# Reading an antibody interface on an RRM domain

## The surface under the antibody

The binder covered two helices of the target and the loops beside them. This surface is mostly polar, rich in serine, threonine and glutamine, with an exposed phenylalanine at the end of one helix and a glycine turn just after it. The target is an RRM domain-containing protein from Pseudomonadota, and the sequence shown may be one domain of it. The binder is an antibody Fv, with its heavy chain called HC and its light chain LC.

Structures and effects alike were computed: the complexes were predicted and then judged at the binding interface, and nothing was measured.

Target sequence: MLNRLAKLNSEDEIKQLIHQTLSTFGGVESIHIFQPTSDNPQRIALATMSNMEQASQVSNSLGLRAFGHKSLIIPLLRPDI

Starting design: VH: QVQLVQSGAEVKKPGSSVKVSCKASGGSISDDVISWVRQAPGQGLEWMGWILSYDDLTNYAQKFQGRVIITADESSNTAYMELNSLKSEDTAVYYCAKQLKEKDSSGYWYFNRAFDIWGQGTMVTVSS VL: DIVLTQTPLSLPVSLGDQASISCRSSQSLLFSDGNNYLHWYLQKPGQSPKLLIYKASNRFSGVPDRFSGSGSGTDFTLKISRVEAEDLGVYFCSQGGSGFPFTFGAGTKLELK

Co-folded model of the target and the binder:
């Protein structure tokens, strides 16, 4: 997922790939994209699953950081350099 | 339309391994989730695991964790299921199947976890 | 694991009869998106299973309109309005609910009297 995300610029394409991939684990409630700030220069997506068990399975399988009980932090990086 | 064609029947001894192939045509396996499901003679269906090949993402039923390896080769458009340390209770028909992909109310594609296309099945007999 | 209980296990019919098959889930299959992730398959002798109904009530492409699915939460029904010879075989419900493993009902054999 992360390698393919790095090649995408459109928010719709990014949300499409995240939604499709995470749907293999269960229901995806929402995906919000947060722009970089001076304190957090990395663009991220916050994906929320329909329950805590699905979010835990996603976190374990994809190596993503949890946020709260049902959400996952997805780094939106371009391969540069 | 996607079609899934599996490798032929196999007869194996206990303690050995089997690797079943599932070749896709009419579409790319990189766009799909491929599941493996088995059926012992006269019995019901048992899900073993799946692979999402574009991410090499796998998930296995706990019962098979440590014995099953599911892989995909995008260049040959083929998925594989390898089952190790075979026992007589592993005698079954092994199916590959793809998940149905559809749009949700927001217009995003998702996998709805139904199996819309099945391979023809591969009989694996484990005889002592 | 989510257990799916099908009734009856055997359903003898005459051609042209109505048939009704029940599937009960040990947990709700209704998701926050409003969909029930319960699916129906037909397996004819010597063949792979074929998808009939997905998400409780949606007919898969090419499935005749004599097949209909209904229900929500834990209780689901497959109906065949007029049984034809090609409908004979074993019907399975399945769930791809809130976690793994995906599970199947034990099956209902639709057979001639």

Numbering runs sequentially along each chain, so it differs from the usual antibody schemes. At the start, HC W50 and L57 packed against target F25, the exposed phenylalanine, and LC F100 reached it from the other side. The long CDR-H3 lay along the first helix, touching Q16, H19, Q20, S23 and T24, while LC F31 sat over the glycine turn, G26 and G27. Each round below changed the working design, meaning the best one so far.

## The heavy chain over S23, T24 and M1

Round 1 tested HC V33->K/Y110->R. The design ranked far worse, so neither substitution was kept. In the working design, V33 in CDR-H1 packed on target T24, and Y110 in CDR-H3 packed on S23. The variant had no reliable predicted placement, so its new contacts cannot be read. One plausible reason is that two charged side chains had replaced packing groups beside uncharged target residues.

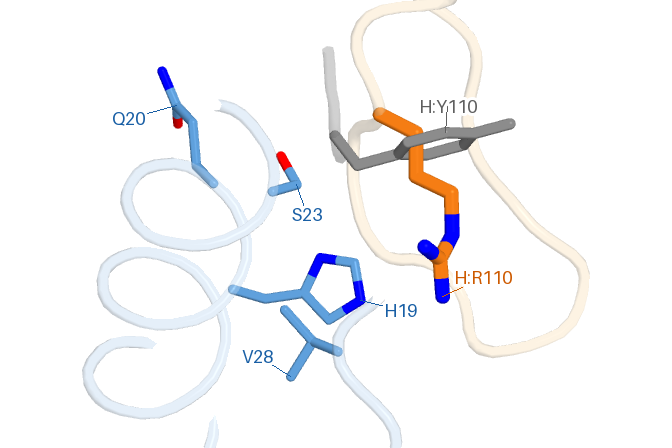
Close-up of HC Y110->R, with the old side chain in gray, the new one in orange and target residues H19, Q20, S23 and V28 in blue. Here and below, any dashes link polar atoms that lie close in one sampled model; the text follows the consensus of the predictions, so the two can differ.

Round 2 tested HC D55->P/Y110->S/R113->P. It ranked worse, and the working design stood. The side chain of D55, in CDR-H2, had hydrogen-bonded to the backbone of target M1, and that of R113, in CDR-H3, to the backbone of S23. Proline's side chain cannot form such bonds, which may explain part of the loss. The pose was again unreliable, and the three effects cannot be separated.

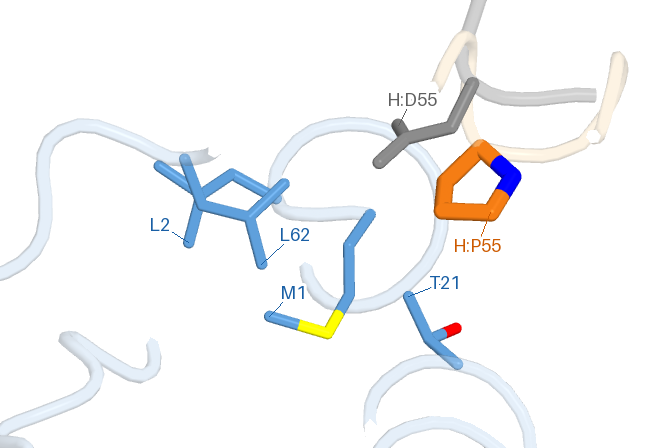
Close-up of HC D55->P, laid onto the earlier design's pose, with target residues M1, L2, T21 and L62.

## The light chain from the glycine turn to the second helix

Round 3 tested HC A114->V/LC G97->Y. The pair ranked far better, and both substitutions entered the working design. G97, in CDR-L3, had only grazed target Q54. Y97 hydrogen-bonded through its side chain to N51 and through its backbone to Q54, and HC R113 gained contacts with T24 and the backbone of G26. A114 touched nothing on the target before or after its change. The new tyrosine's polar and aromatic reach is therefore the likelier source of the gain, though the two were never tested apart.

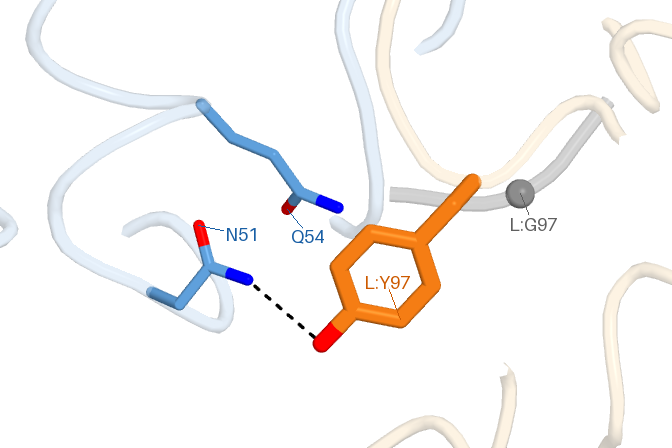
Close-up of LC G97->Y, with target residues N51 and Q54.

Round 4 made one substitution, LC F100->S, which is predicted to be harmful; the design ranked worse and F100 stayed. This CDR-L3 phenylalanine had packed on target F25 and Q57, with its backbone hydrogen-bonded to Q57. S100 only brushed Q57. Serine is probably too small and polar to replace an aromatic ring against F25. Other contacts went too, including the bond from Y97 to N51.

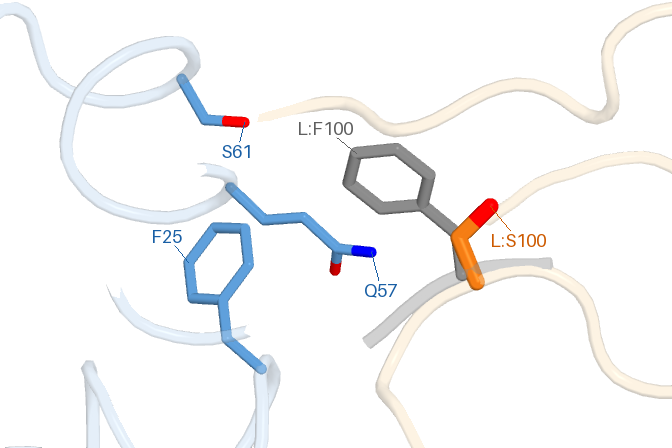
Close-up of LC F100->S, with target residues F25, Q57 and S61.

Round 5 made another single substitution, LC F31->D, in CDR-L1. This one ranked better and was carried forward. F31 had packed on G26, G27, S50 and Q54. D31 gave up that packing for hydrogen bonds to N51 and Q54, while the neighboring S32 and S98 gained bonds to the backbone of S50 and to E53. A small polar side chain probably suits this polar stretch of the target better than a greasy ring.

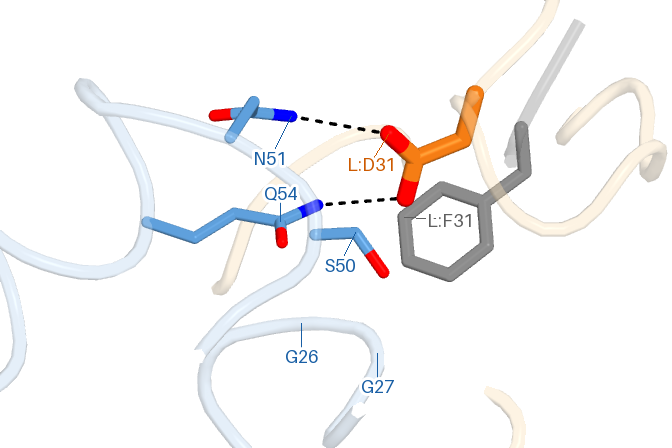
Close-up of LC F31->D, with target residues G26, G27, S50, N51 and Q54.

Round 6 tested LC S98->Y/F100->L, both in CDR-L3. The design ranked far worse, and the pair was dropped. Y98 packed on F25 and G26 but lost the S98 bond to E53, and L100 kept no steady contact with the target. Across the interface, HC W50 also came off F25. The bulkier Y98 may have taken the space that F100 had used, but the pair does not show which change did the damage.

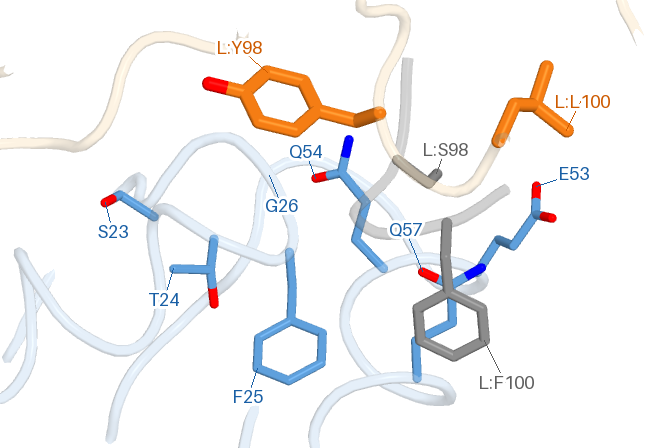
Close-up of LC S98->Y and F100->L, with target residues S23, T24, F25, G26, E53, Q54 and Q57.

## The heavy chain along the first helix and the N-terminus

Round 7 tested HC L52->I/Y108->L. The result ranked about the same, so the working design did not change. I52, in CDR-H2, moved its packing from T21 to T24. In CDR-H3, Y108 had hydrogen-bonded to D12 and packed on D12, K15, Q16 and H19; L108 kept only Q16 and H19. HC K101 gained a hydrogen bond to Q20, which may have offset some of what was lost.

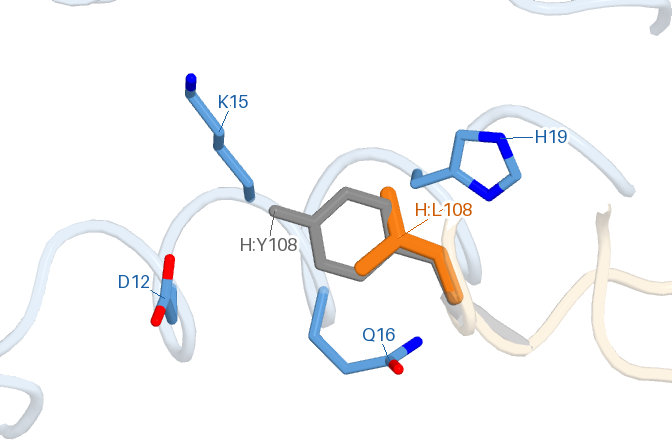
Close-up of HC Y108->L, with target residues D12, K15, Q16 and H19.

Round 8 tested HC L57->Y/LC G99->L/LC F100->W and ranked far worse; none of the three was adopted. Y57 lost L57's packing on F25 and S61, though it still touched L62. G99 had paired backbone to backbone with F25 and bonded to Q57 through its own backbone. L99 only packed on F25, and W100 merely grazed Q57. Added bulk in CDR-L3 probably disturbed this close fit, but the blame is shared among three changes.

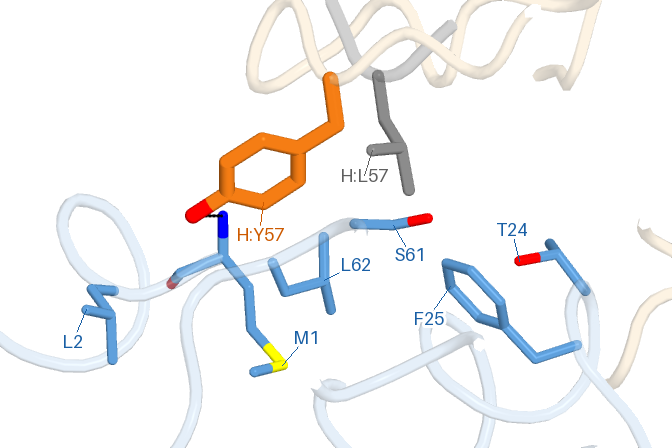
Close-up of HC L57->Y, with target residues M1, L2, T24, F25, S61 and L62.

Round 9 tested HC D55->Y/LC D31->N. Together they are predicted to be harmless: the design ranked about the same, and the working design stayed. Y55 traded the bond to the M1 backbone for packing on M1, R4 and T21 and a hydrogen bond to T21. N31 kept its bond to Q54 but swapped N51 for S50. Both new side chains could still make polar contacts, which may be why little changed.

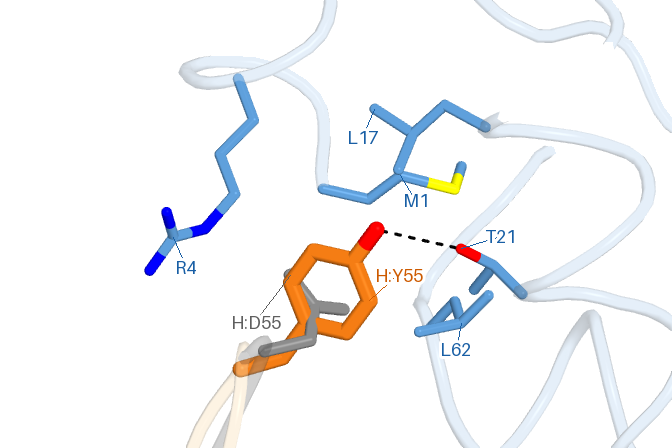
Close-up of HC D55->Y, with target residues M1, R4, L17, T21 and L62.

## Around F25 and the second helix

Round 10 tested HC W50->S/HC Y110->N/LC G99->R. This combination ranked worse and was set aside. S50 lost W50's packing on T24 and F25, a loss that fits serine's small size. R99 packed on F25 but no longer made G99's backbone bonds, and HC N59 lost its bond to S61. N110 did pack on S23, which was not enough to rescue the group.

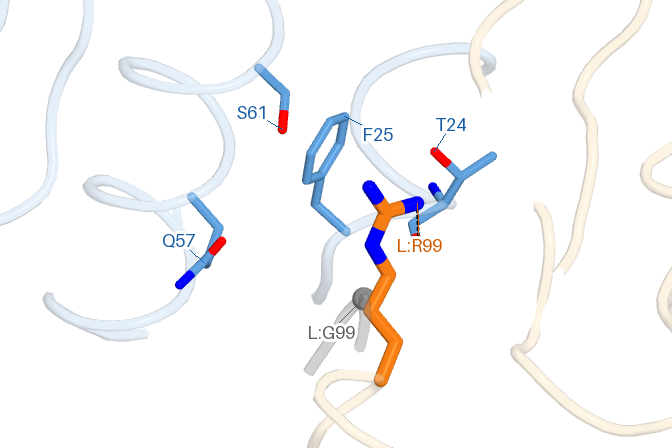
Close-up of LC G99->R, with target residues T24, F25, Q57 and S61.

Round 11 tested HC N59->G/LC D31->S/LC G99->S. The design ranked worse, leaving the working design in place. G59, with no side chain to offer, lost the hydrogen bond to S61. S31 only skimmed S50, where D31 had bonded to N51 and Q54. S99 found a bond to the backbone of T24 but lost the backbone pairing with F25. The simplest inference is a net loss of polar contacts, with no single culprit identified.

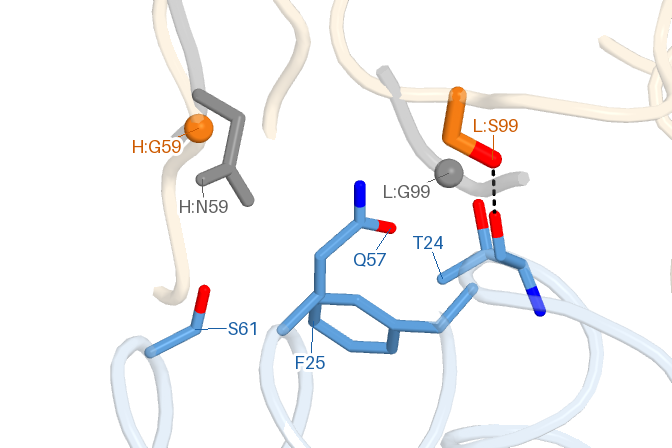
Close-up of LC G99->S and HC N59->G, with target residues T24, F25, Q57 and S61.

Round 12 tested HC D55->S/HC K101->R/LC G99->Y, which ranked far worse and was not kept. R101 gained a hydrogen bond to Q20. Against that, S55 lost the bond to the M1 backbone, Y99 replaced backbone bonds with packing on F25 and Q57, and D31 lost its bonds to N51 and Q54. A large ring at position 99 may have shifted the light chain, though three changes came together.

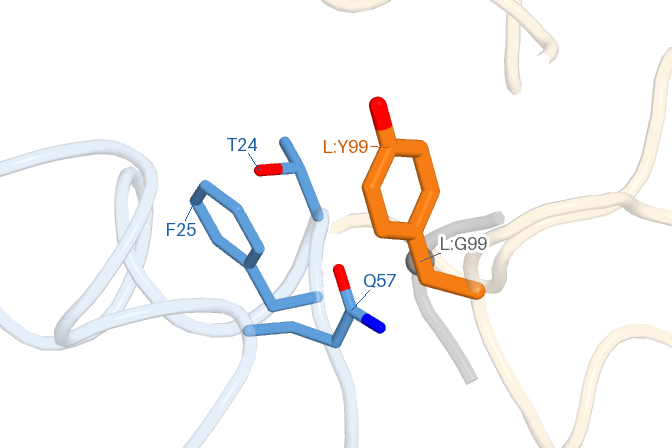
Close-up of LC G99->Y, with target residues T24, F25 and Q57.

## CDR-H3 and its light-chain neighbors

Round 13 tested HC Y108->L alone. It ranked about the same and was not adopted. As before, L108 gave up D12 and K15 but kept its packing on Q16 and H19. The tyrosine's polar contact with D12 therefore seems to have counted for little, and a greasy side chain was tolerated here.

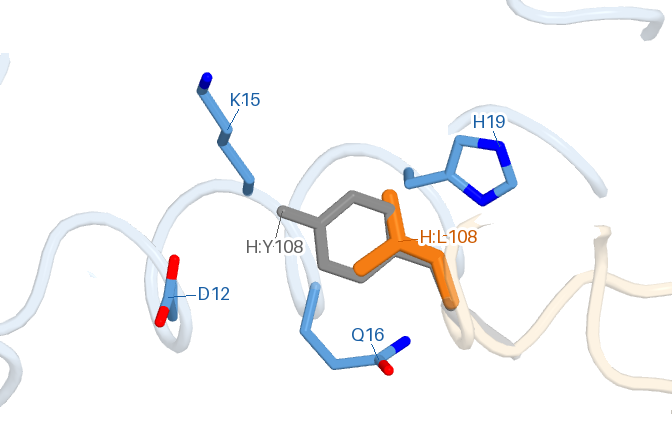
Close-up of HC Y108->L on its own, with target residues D12, K15, Q16 and H19.

Round 14 tested HC R113->Y/LC Y97->N. The design ranked far worse, and both original residues stayed. R113 had bonded to the backbones of S23 and G26 and packed on T24, F25 and G26, while Y97 had held N51 and Q54. No trustworthy pose came back, so the new contacts are unknown. Both replacements were shorter than the side chains they displaced, which may have cost reach.

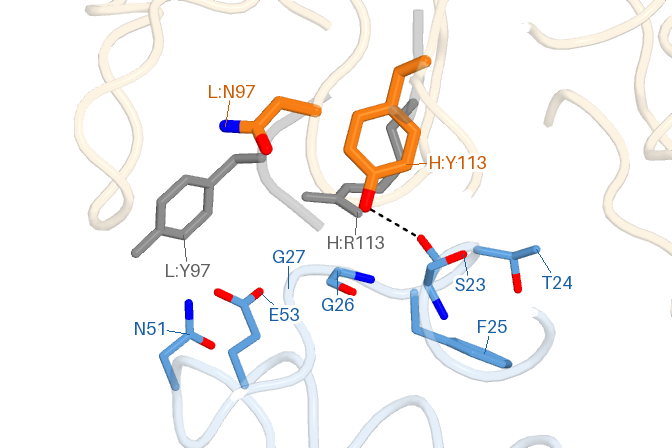
Close-up of HC R113->Y and LC Y97->N, with target residues S23, T24, F25, G26, G27, N51 and E53.

Round 15 tested HC Y110->D/R113->H and ranked far worse, so the working design held. D110 bonded to H19 and packed on S23, more than Y110 had managed. H113 kept the bond to the S23 backbone but lost the one to G26 and the packing on T24 and F25. Histidine's shorter reach may account for some of this; the contacts do not fully explain so large a drop.

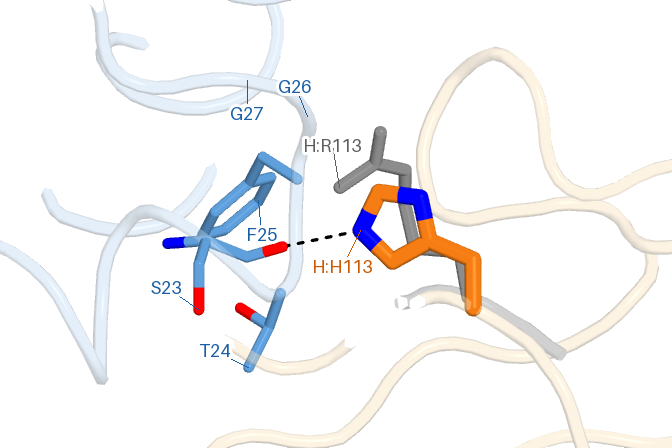
Close-up of HC R113->H, with target residues S23, T24, F25, G26 and G27.

## Both chains together

Round 16 tested HC V33->L/HC D55->Y/LC G99->K. The design ranked far worse and was rejected. Its placement was unreliable, so no new contacts can be described. D55->Y had been harmless beside a different partner, which shifts suspicion toward the other two. Lysine's bulk at position 99 may have been costly, but this round cannot prove it.

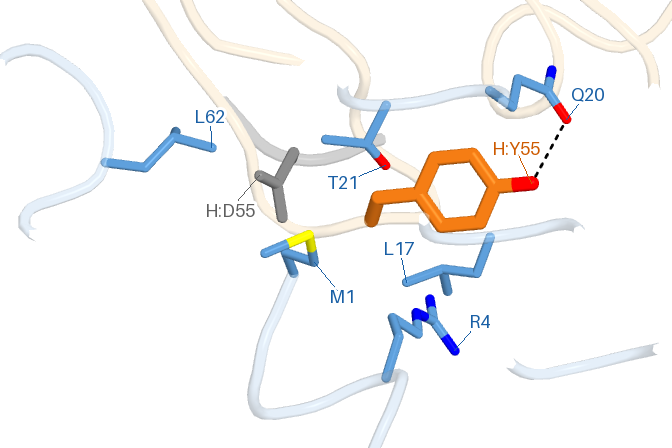
Close-up of HC D55->Y, with target residues M1, R4, L17, Q20, T21 and L62.

Round 17 tested HC Y108->L/HC N112->A/LC D33->N. The trio ranked better, and all three substitutions joined the working design. L108 again held Q16 and H19. N33, in CDR-L1, hydrogen-bonded to the backbone of V28 where D33 had only grazed S50, and S32 packed on E29 and S50. Position 112 touched nothing on the target either way. Since Y108->L alone had changed little, the gain probably depended on the other two, perhaps through removing a negative charge near E29.

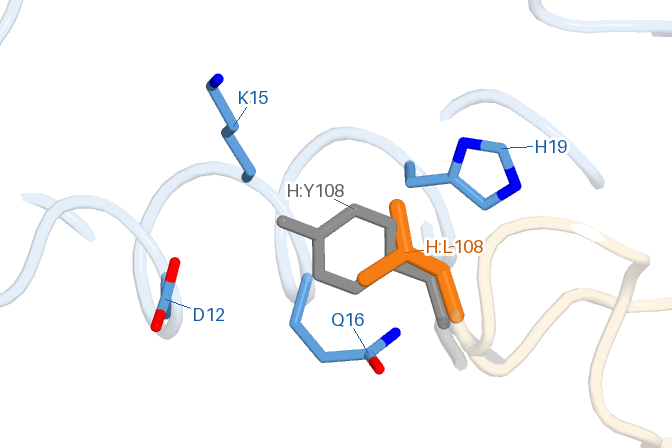
Close-up of HC Y108->L in the three-substitution variant, with target residues D12, K15, Q16 and H19.

The design from round 17 was the overall best, and it ranked far better than the start. It carried HC Y108->L, N112->A and A114->V, and LC F31->D, D33->N and G97->Y.

Final design: VH: QVQLVQSGAEVKKPGSSVKVSCKASGGSISDDVISWVRQAPGQGLEWMGWILSYDDLTNYAQKFQGRVIITADESSNTAYMELNSLKSEDTAVYYCAKQLKEKDSSGLWYFARVFDIWGQGTMVTVSS VL: DIVLTQTPLSLPVSLGDQASISCRSSQSLLDSNGNNYLHWYLQKPGQSPKLLIYKASNRFSGVPDRFSGSGSGTDFTLKISRVEAEDLGVYFCSQGYSGFPFTFGAGTKLELK

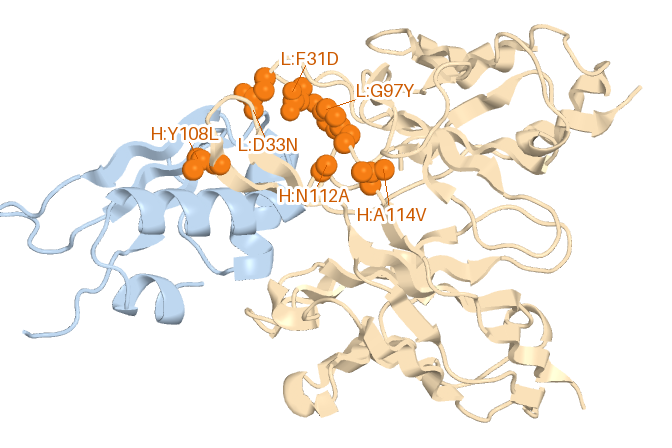
The whole final complex, with the target in pale blue, the binder in pale orange and the side chains that differ from the start as orange spheres.

## What this target wants from a binder

The predictions favor an aromatic grip on target F25, framed by polar contacts. LC F100 is the best-supported part of that grip: serine alone was harmful there, and leucine and tryptophan appeared only in losing groups. HC W50 and L57 pack on the same residue, though their replacements were tested only in company.

LC 99 is best left as glycine. Leucine, arginine, serine, tyrosine and lysine all ranked worse there, always alongside other changes, and wherever a pose could be read the backbone pairing with F25 was gone.

Near S50, N51 and Q54, the predictions favor polar side chains that can hydrogen-bond. Aspartate at LC 31 beat phenylalanine in a clean test, and asparagine was tolerated there in a pair. Tyrosine at LC 97 looks valuable, although it arrived with a second change.

On the heavy chain, keeping R113 and Y110 is the cautious choice, since every group that replaced either one lost. Position 108 is more forgiving, as leucine alone did no predicted harm. Position 55 accepted tyrosine once, but proline and serine appeared only in losing groups. The things to avoid are charge or extra bulk at HC 33, added side chains at LC 99, and small replacements for the aromatic residues around F25.